The target is the phage integrase central domain-containing protein from Betaproteobacteria, and the binder is a 75-residue minibinder.

Target sequence: MVACLSPKAAPRKAIKAAKGDRAANSFDVIARKWFAKFSPSWAANRSSKILRRLERDIFPWIGERRMAEIAASELLSVLRRIEARGAIETAHRASQNCGQVFRYAVATGRAEPDPTGDLRGALRSLRLT

Starting binder sequence: MSEEERRILREMMEYMRREGVPDSVYDRKAMAKEFLREYARRTGARMSASEILELAIYLIISDEFWDFLEEYQRQ

In silico complex, binder last:
């Protein structure tokens, strides 16, 4: 008897999860899905700036982290490092983009809502400085 | 960036040019970490794993590295 490894080993509720479940829910994968969905509505120059900002200043720190594992304090520290290199406006734009990615993740069922408002408060704090 | 950090960055960029610069930011980060481990071993510098990670990311997000990366990718 030939044993056939099922290409769909996952249960029905996990059908949309890509192979390597951790990778499918990582910040960079979700951010790229968000980018693919919304970037057609943006000017090409804006689109490339947003993607470069994420790839340069965000992904090296948290891109491989599972979305649910990223603490608000971690994200804030990443944004503060952008400020520390003198790129204040870049930090504010990155904060906005990260917030959009997190809200996209929640809206599409890839992350749970922030029940305490910690992440929203952290991002708002950066914008107020 | 300090003069020492710029010197380290330039050595790293020369190394990456010789070995091939990966397209993935995660492969570039890993390559930078390996470079820094060898640099520390060769020079006697004591660097913890977290210091190596932090310096690796600091180097690959710098303006000079990104100018190098864009130039490399146009080749």

Everything that follows is computed, not measured: the structures are models, and each effect on binding is a call based on how a structure prediction model judges the interface.

Trial 1 pairs two swaps, Y26F and W66F. When introduced into this binder together, they are predicted to impair binding to the target. In the parent, Tyr26 on helix 2 hydrogen-bonds to the target's Asp28 and packs against Asp28, Phe59, Gly63 and Glu64. Trp66 on helix 4 packs on the target's Arg52 and Arg56. Phenylalanine keeps an aromatic ring at both positions, but at 26 it has no hydroxyl with which to hydrogen-bond, and at 66 it is smaller than tryptophan. Either loss may matter, and the pair cannot be separated. The model gives no dependable placement for the variant, so its new contacts stay unknown. The parent is unchanged.

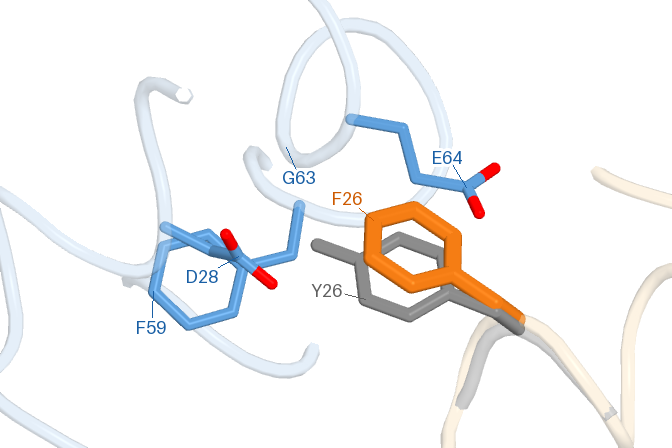
Close-up of Y26F laid onto the parent's pose, with the old side chain gray, the new one orange, and target residues Asp28, Phe59, Gly63 and Glu64 blue. In every panel, a dashed line is a polar contact in that particular model; the text follows the consensus of the predictions, so the two can differ.

Trial 2 brings in K29D and D63S; predicted effect: unfavorable for binding. Lys29, on helix 2, forms a salt bridge with the target's Glu64 and a hydrogen bond to the backbone of the target's Pro60. Asp63, at helix 4, forms a salt bridge with the target's Arg56. The first swap puts a negative charge where the target is already negative, and the second removes a negative charge that faces a positive one. Both changes plausibly hurt, though the trial does not say which hurts more. The variant's pose is too uncertain to read, and the parent stays.

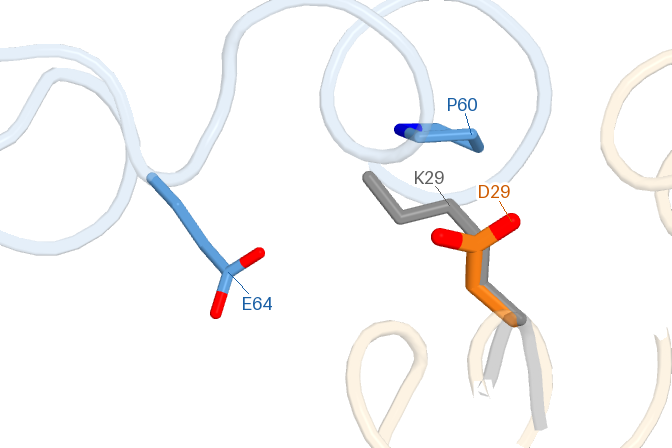
Close-up of K29D laid onto the parent's pose, with target residues Pro60 and Glu64.

Trial 3 moves to two tyrosines, Y58E on helix 3 and Y72W on helix 4. Introduce the pair and what you get is a predicted improvement in binding. Neither tyrosine holds a steady contact with the target in the parent. After the swaps, Glu58 forms a salt bridge with the target's Arg81, while Trp72 still has no steady contact. The new charge pair is a reasonable explanation for the gain, but the swaps arrive together, so neither can be given the credit alone. Both are carried forward, and this design becomes the parent.

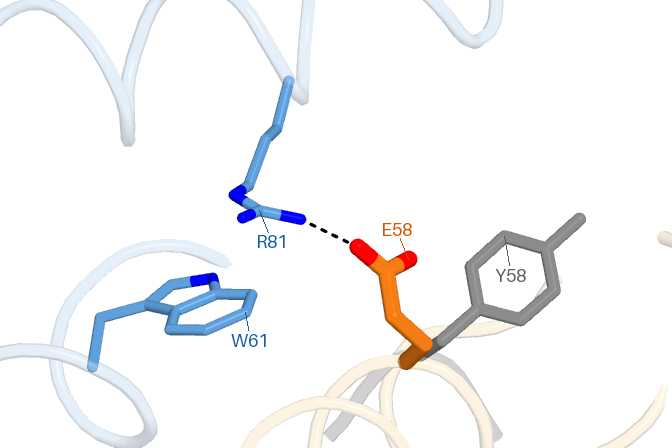
Close-up of Y58E, with target residues Trp61 and Arg81.

Trial 4 combines E54D and W66Y. Should both be made, recognition of the target is predicted to deteriorate. In the current parent, Glu54 on helix 3 forms a salt bridge with the target's Arg81 and packs on Trp61 and Arg81, while the binder's Trp66 packs on Arg56. Aspartate keeps the negative charge but has a shorter side chain; tyrosine is still aromatic but smaller than tryptophan. Reduced reach or reduced surface could each explain the loss, and the trial cannot choose between them. No trustworthy pose emerges for the variant, so the parent remains in place.

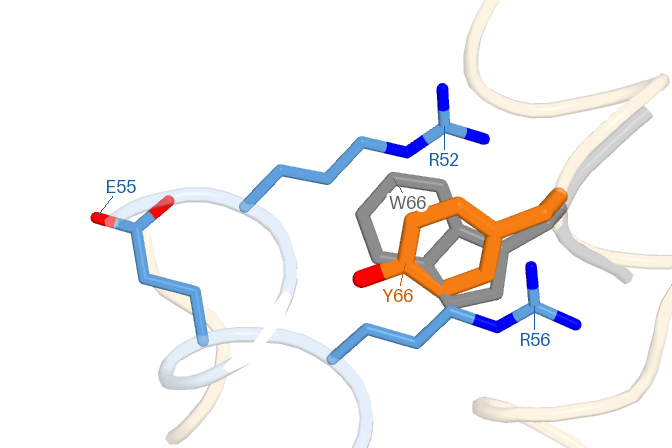
Close-up of W66Y, with target residues Arg52, Glu55 and Arg56.

Trial 5 returns to positions 29 and 63 with K29R and D63V. When introduced into this binder, the pair is predicted to impair binding to the target. Lys29 still bridges to the target's Glu64 and hydrogen-bonds to the backbone of Pro60; Asp63 still bridges to Arg56. Arginine preserves the positive charge at 29, whereas valine discards the negative charge at 63. The lost charge is the more obvious suspect, but arginine's different size and shape may also contribute. The model does not settle on a placement that would decide the matter. The parent is kept.

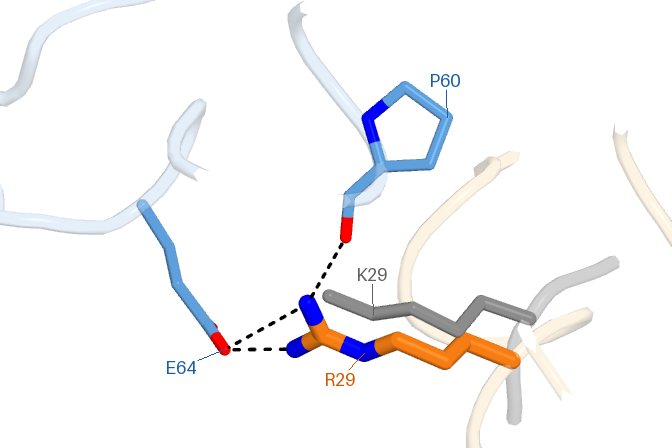
Close-up of K29R, with target residues Pro60 and Glu64.

Trial 6 is a single swap, I61L, on helix 3; predicted effect: strongly unfavorable for binding. Ile61 packs on the target's Arg56 and Pro60, and its backbone hydrogen-bonds to Arg56. Leucine is just as greasy and has the same number of atoms, so hydrophobicity alone cannot account for so large a drop. The difference lies in where the side chain branches, which suggests that shape matters here. That remains an inference, because the variant has no reliably modelled interface to compare. The parent does not change.

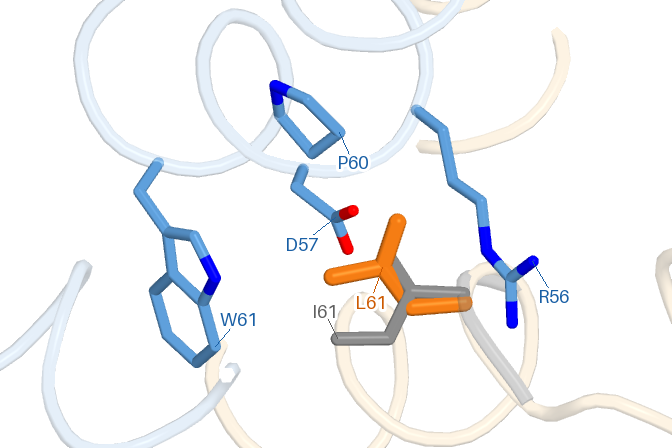
Close-up of I61L laid onto the parent's pose, with target residues Arg56, Asp57, Pro60 and Trp61.

Trial 7 tests V25M together with W66Q. Introduce them and what you get is a predicted decline in binding. Val25, on helix 2, packs on the target's Pro60, and Trp66 packs on the target's Arg56. Methionine is still nonpolar but longer and more flexible; glutamine is polar and gives up the aromatic ring altogether. Losing that broad ring is a plausible cause, though the valine swap may share the blame. With the variant's pose unresolved, the contacts cannot divide the effect. The design from trial 3 is still the parent.

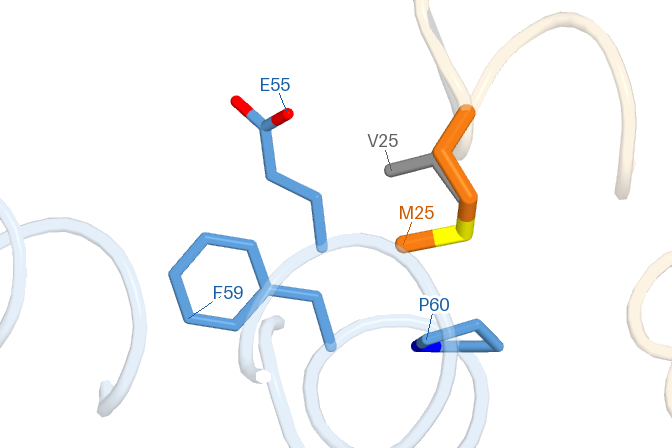
Close-up of V25M laid onto the parent's pose, with target residues Glu55, Phe59 and Pro60.

Trial 8 changes two helix 3 positions at once, E54Y and I61H. Should both be made, recognition of the target is predicted to deteriorate badly. Glu54 supplies a salt bridge to the target's Arg81 and packing on Trp61 and Arg81. Ile61 packs on Arg56 and Pro60, with its backbone hydrogen-bonded to Arg56. Tyrosine removes the negative charge at 54, and histidine replaces a compact nonpolar side chain with a polar ring at 61. Both original roles are put at risk, and the trial cannot weigh one against the other. The model offers no firm pose, and the parent holds.

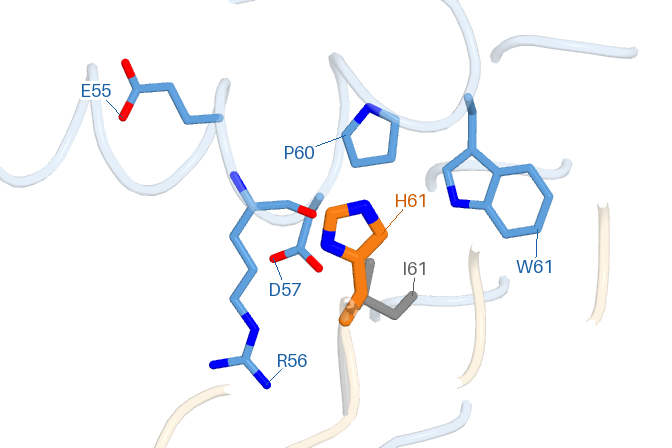
Close-up of I61H laid onto the parent's pose, with target residues Glu55, Arg56, Asp57, Pro60 and Trp61.

Trial 9 tries position 54 by itself, with E54P. When introduced into this binder, the swap is predicted to improve binding to the target by a large margin. Glu54 begins with its salt bridge to the target's Arg81 and its packing on Trp61 and Arg81. Pro54 gives up the salt bridge and keeps the packing on Trp61. A nonpolar side chain suits an aromatic neighbor, but the listed contacts do not explain a gain this large. It is also surprising on general grounds, since proline is usually a poor fit within a helix. The swap is carried forward, and the parent now holds Pro54, Glu58 and Trp72.

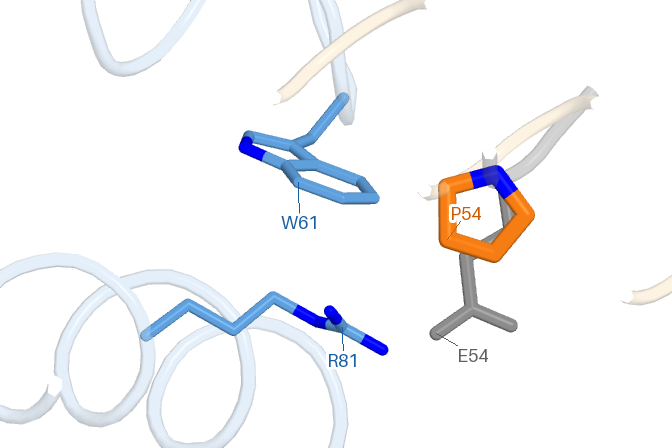
Close-up of E54P, with target residues Trp61 and Arg81.

Trial 10 goes back to position 61 with I61Y; predicted effect: strongly unfavorable for binding. In the new parent, Ile61 still packs on the target's Arg56 and Pro60 and still makes its backbone hydrogen bond to Arg56. Tyrosine is much larger and carries an aromatic ring with a polar hydroxyl. A likely reading is that the extra bulk does not fit in the space isoleucine occupies, although the variant's interface is not modelled firmly enough to confirm it. The parent stands.

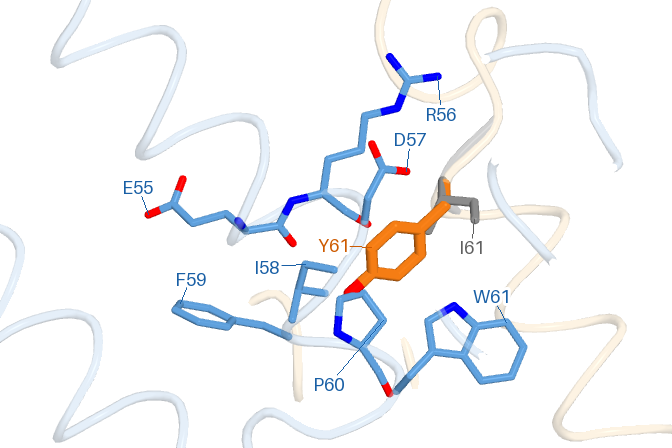
Close-up of I61Y laid onto the parent's pose, with target residues Glu55, Arg56, Asp57, Ile58, Phe59, Pro60 and Trp61.

Trial 11 isolates position 29 with K29L. Introduce it and what you get is a large predicted decline in binding. Lys29 hydrogen-bonds to the backbone of the target's Pro60 and forms a salt bridge with Glu64. Leucine is nonpolar: it can do neither, and it leaves Glu64 without its charged partner. That loss fits the result well, even though the variant's own pose is unclear. Because this swap is made alone, the effect belongs to position 29. The parent is retained.

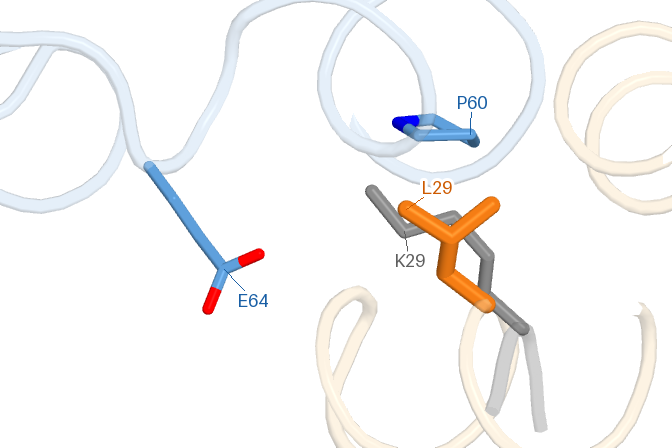
Close-up of K29L laid onto the parent's pose, with target residues Pro60 and Glu64.

Trial 12 stays at the same residue with K29E. Should this swap be made, recognition of the target is predicted to deteriorate sharply. The parent's Lys29 pairs its positive charge with the target's Glu64 and hydrogen-bonds to the backbone of Pro60. Glutamate reverses the charge, so attraction to Glu64 would be expected to become repulsion. Once again the modelled placement is too unsure to reveal what replaces the old contacts. The parent carries on with Lys29.

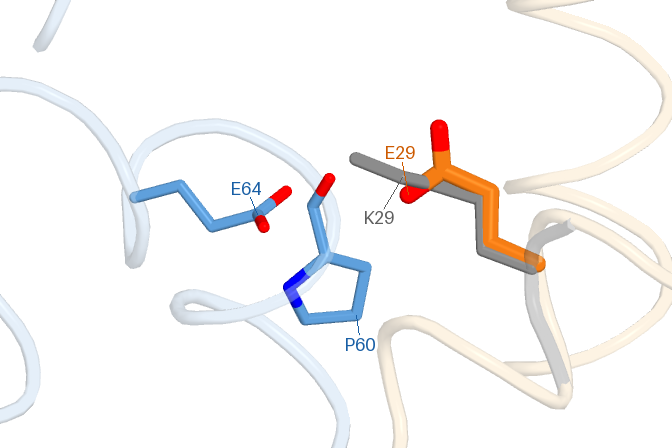
Close-up of K29E laid onto the parent's pose, with target residues Pro60 and Glu64.

Trial 13 puts I61L and D63S together. When introduced into this binder, they are predicted to impair binding to the target severely. Ile61 contributes packing on the target's Arg56 and Pro60 plus the backbone hydrogen bond to Arg56; Asp63 contributes a salt bridge to that same arginine. Serine has no charge with which to keep the bridge. I61L was already strongly unfavorable alone in the earlier parent, so it may account for much of this loss, but the share due to D63S stays open. The pose is indeterminate, and the parent is unchanged.

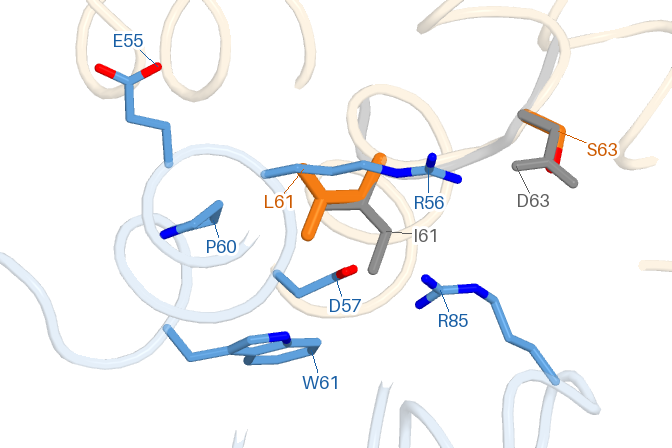
Close-up of I61L and D63S laid onto the parent's pose, with target residues Glu55, Arg56, Asp57, Pro60, Trp61 and Arg85.

Trial 14 places a charged residue at position 61, with I61R; predicted effect: favorable for binding. Ile61 had packed on the target's Arg56 and Pro60. Arg61 keeps the backbone hydrogen bond to Arg56, packs on Arg56 and Arg85, and gains a salt bridge with Asp57. Nearby, the binder's Leu53 now packs on Trp61, while Glu58 loses its salt bridge with Arg81. Arg61 also sits close to two target arginines of like charge, which should cost something; the bridge to Asp57 may help pay for it. The swap is carried forward, and the parent now has Arg61.

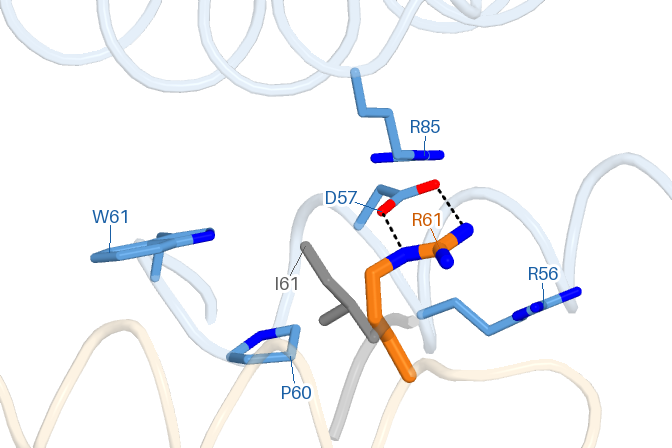
Close-up of I61R, with target residues Arg56, Asp57, Pro60, Trp61 and Arg85.

Trial 15 makes one nonpolar exchange on helix 3, I57M. Introduce it and what you get is a large predicted decline in binding. Ile57 packs on the target's Pro60 and Trp61, and Met57 still touches both. The binder's pose shifts, however: Pro54 no longer packs on Trp61, and Arg61 no longer packs on Arg56. Methionine's longer, more flexible side chain may not sit as neatly as isoleucine. The lesson is that keeping a residue's own contacts does not guarantee keeping its neighbors'. The parent keeps Ile57.

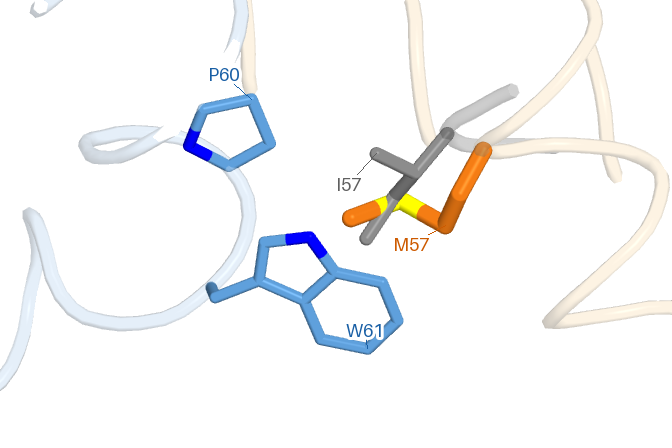
Close-up of I57M, with target residues Pro60 and Trp61.

Trial 16 combines E58Q and R61L. Should both be made, recognition of the target is predicted to deteriorate markedly. In this parent Glu58 makes only marginal contact with the target's Arg85, and Gln58 makes no steady contact. Leu61 keeps the backbone hydrogen bond to Arg56 but loses the salt bridge with Asp57 and the packing on Arg56 and Arg85. The pose shifts too, and Leu53 and Pro54 both come away from Trp61. Losing the charged side chain at 61 is a plausible cause, but E58Q cannot be ruled out as a contributor. The parent remains.

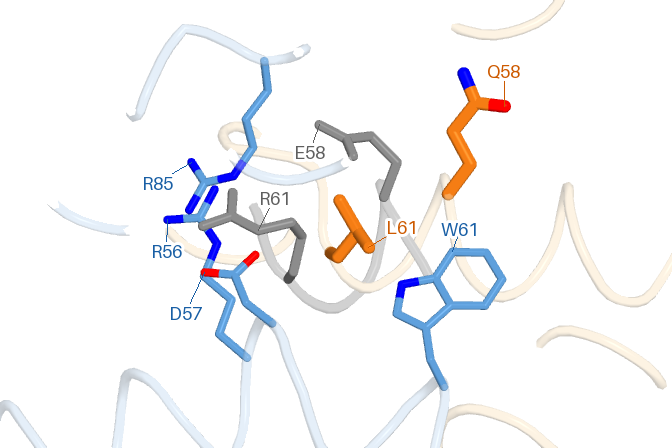
Close-up of R61L and E58Q, with target residues Arg56, Asp57, Trp61 and Arg85.

Trial 17 asks whether another positive residue will do at position 61, with R61K. When introduced into this binder, the swap is predicted to impair binding to the target by a wide margin. Arg61 bridges to the target's Asp57, packs on Arg56 and Arg85, and makes its backbone hydrogen bond to Arg56. Lysine has the same charge but lacks arginine's broad, flat end group, so positive charge alone does not seem to be enough. The variant's contacts cannot be read with any confidence. The parent is kept.

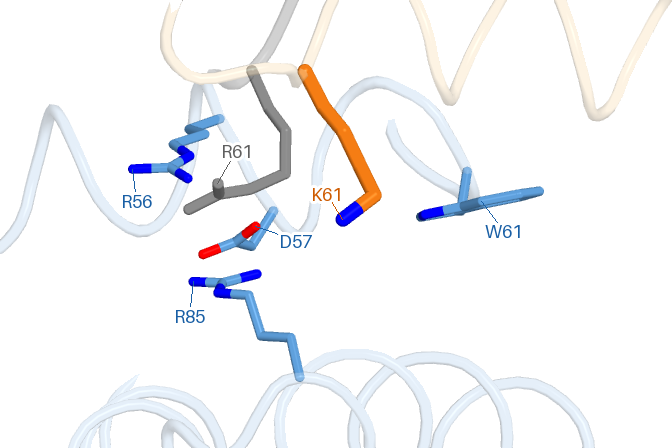
Close-up of R61K, with target residues Arg56, Asp57, Trp61 and Arg85.

The best design overall is therefore the parent that emerged from trial 14, carrying Y58E, Y72W, E54P and I61R. It is predicted to bind far better than the starting design, with a confidently modelled interface.

Final binder sequence: MSEEERRILREMMEYMRREGVPDSVYDRKAMAKEFLREYARRTGARMSASEILPLAIELIRSDEFWDFLEEWQRQ

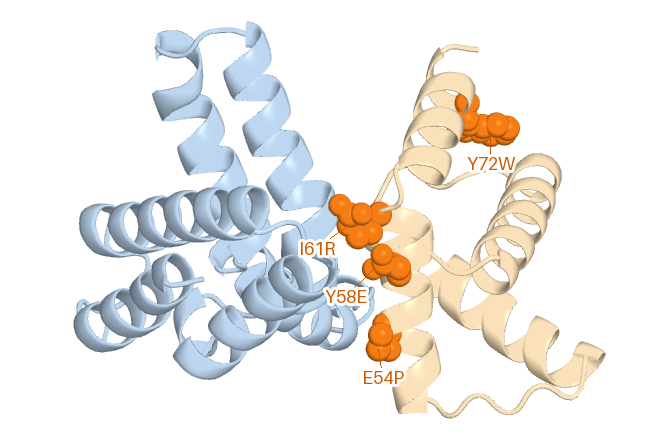
The whole final complex, with the target pale blue, the binder pale orange, and the side chains that differ from the start shown as orange spheres.

What, then, does this target want from a binder? The predictions favor a nonpolar helix 3 surface against the target's Pro60 and Trp61, flanked by well-placed charges. At 57, keep isoleucine; even methionine is costly. At 54, proline is strongly favored, for reasons the contacts only partly show. At 61, arginine is the best residue tried, reaching Asp57 and packing on Arg56 and Arg85. Leucine and tyrosine fare badly there in place of isoleucine, and lysine fares badly in place of arginine.

At 29, keep lysine. Leucine and glutamate are each strongly unfavorable alone, so avoid losing or reversing that positive charge near Glu64. In the final model Lys29 is held mainly by Pro60, through packing and the backbone hydrogen bond, so charge is not its whole role. Arginine there was tried only alongside D63V and remains unsettled.

Other advice is more tentative, because the swaps came in pairs. Tyr26, with its hydroxyl and ring, Trp66, with its large aromatic surface, Val25, and Asp63, with its charge facing Arg56, all look worth keeping: every pair that altered one of them was predicted to do worse. Glu70 bridges to Arg52 but was never varied. Glu58 and Trp72 came in together with a gain, yet neither makes a firm contact in the final model, so their separate value is unknown. Above all, avoid judging a swap by chemical similarity alone: at positions 57 and 61, even conservative changes are predicted to be expensive.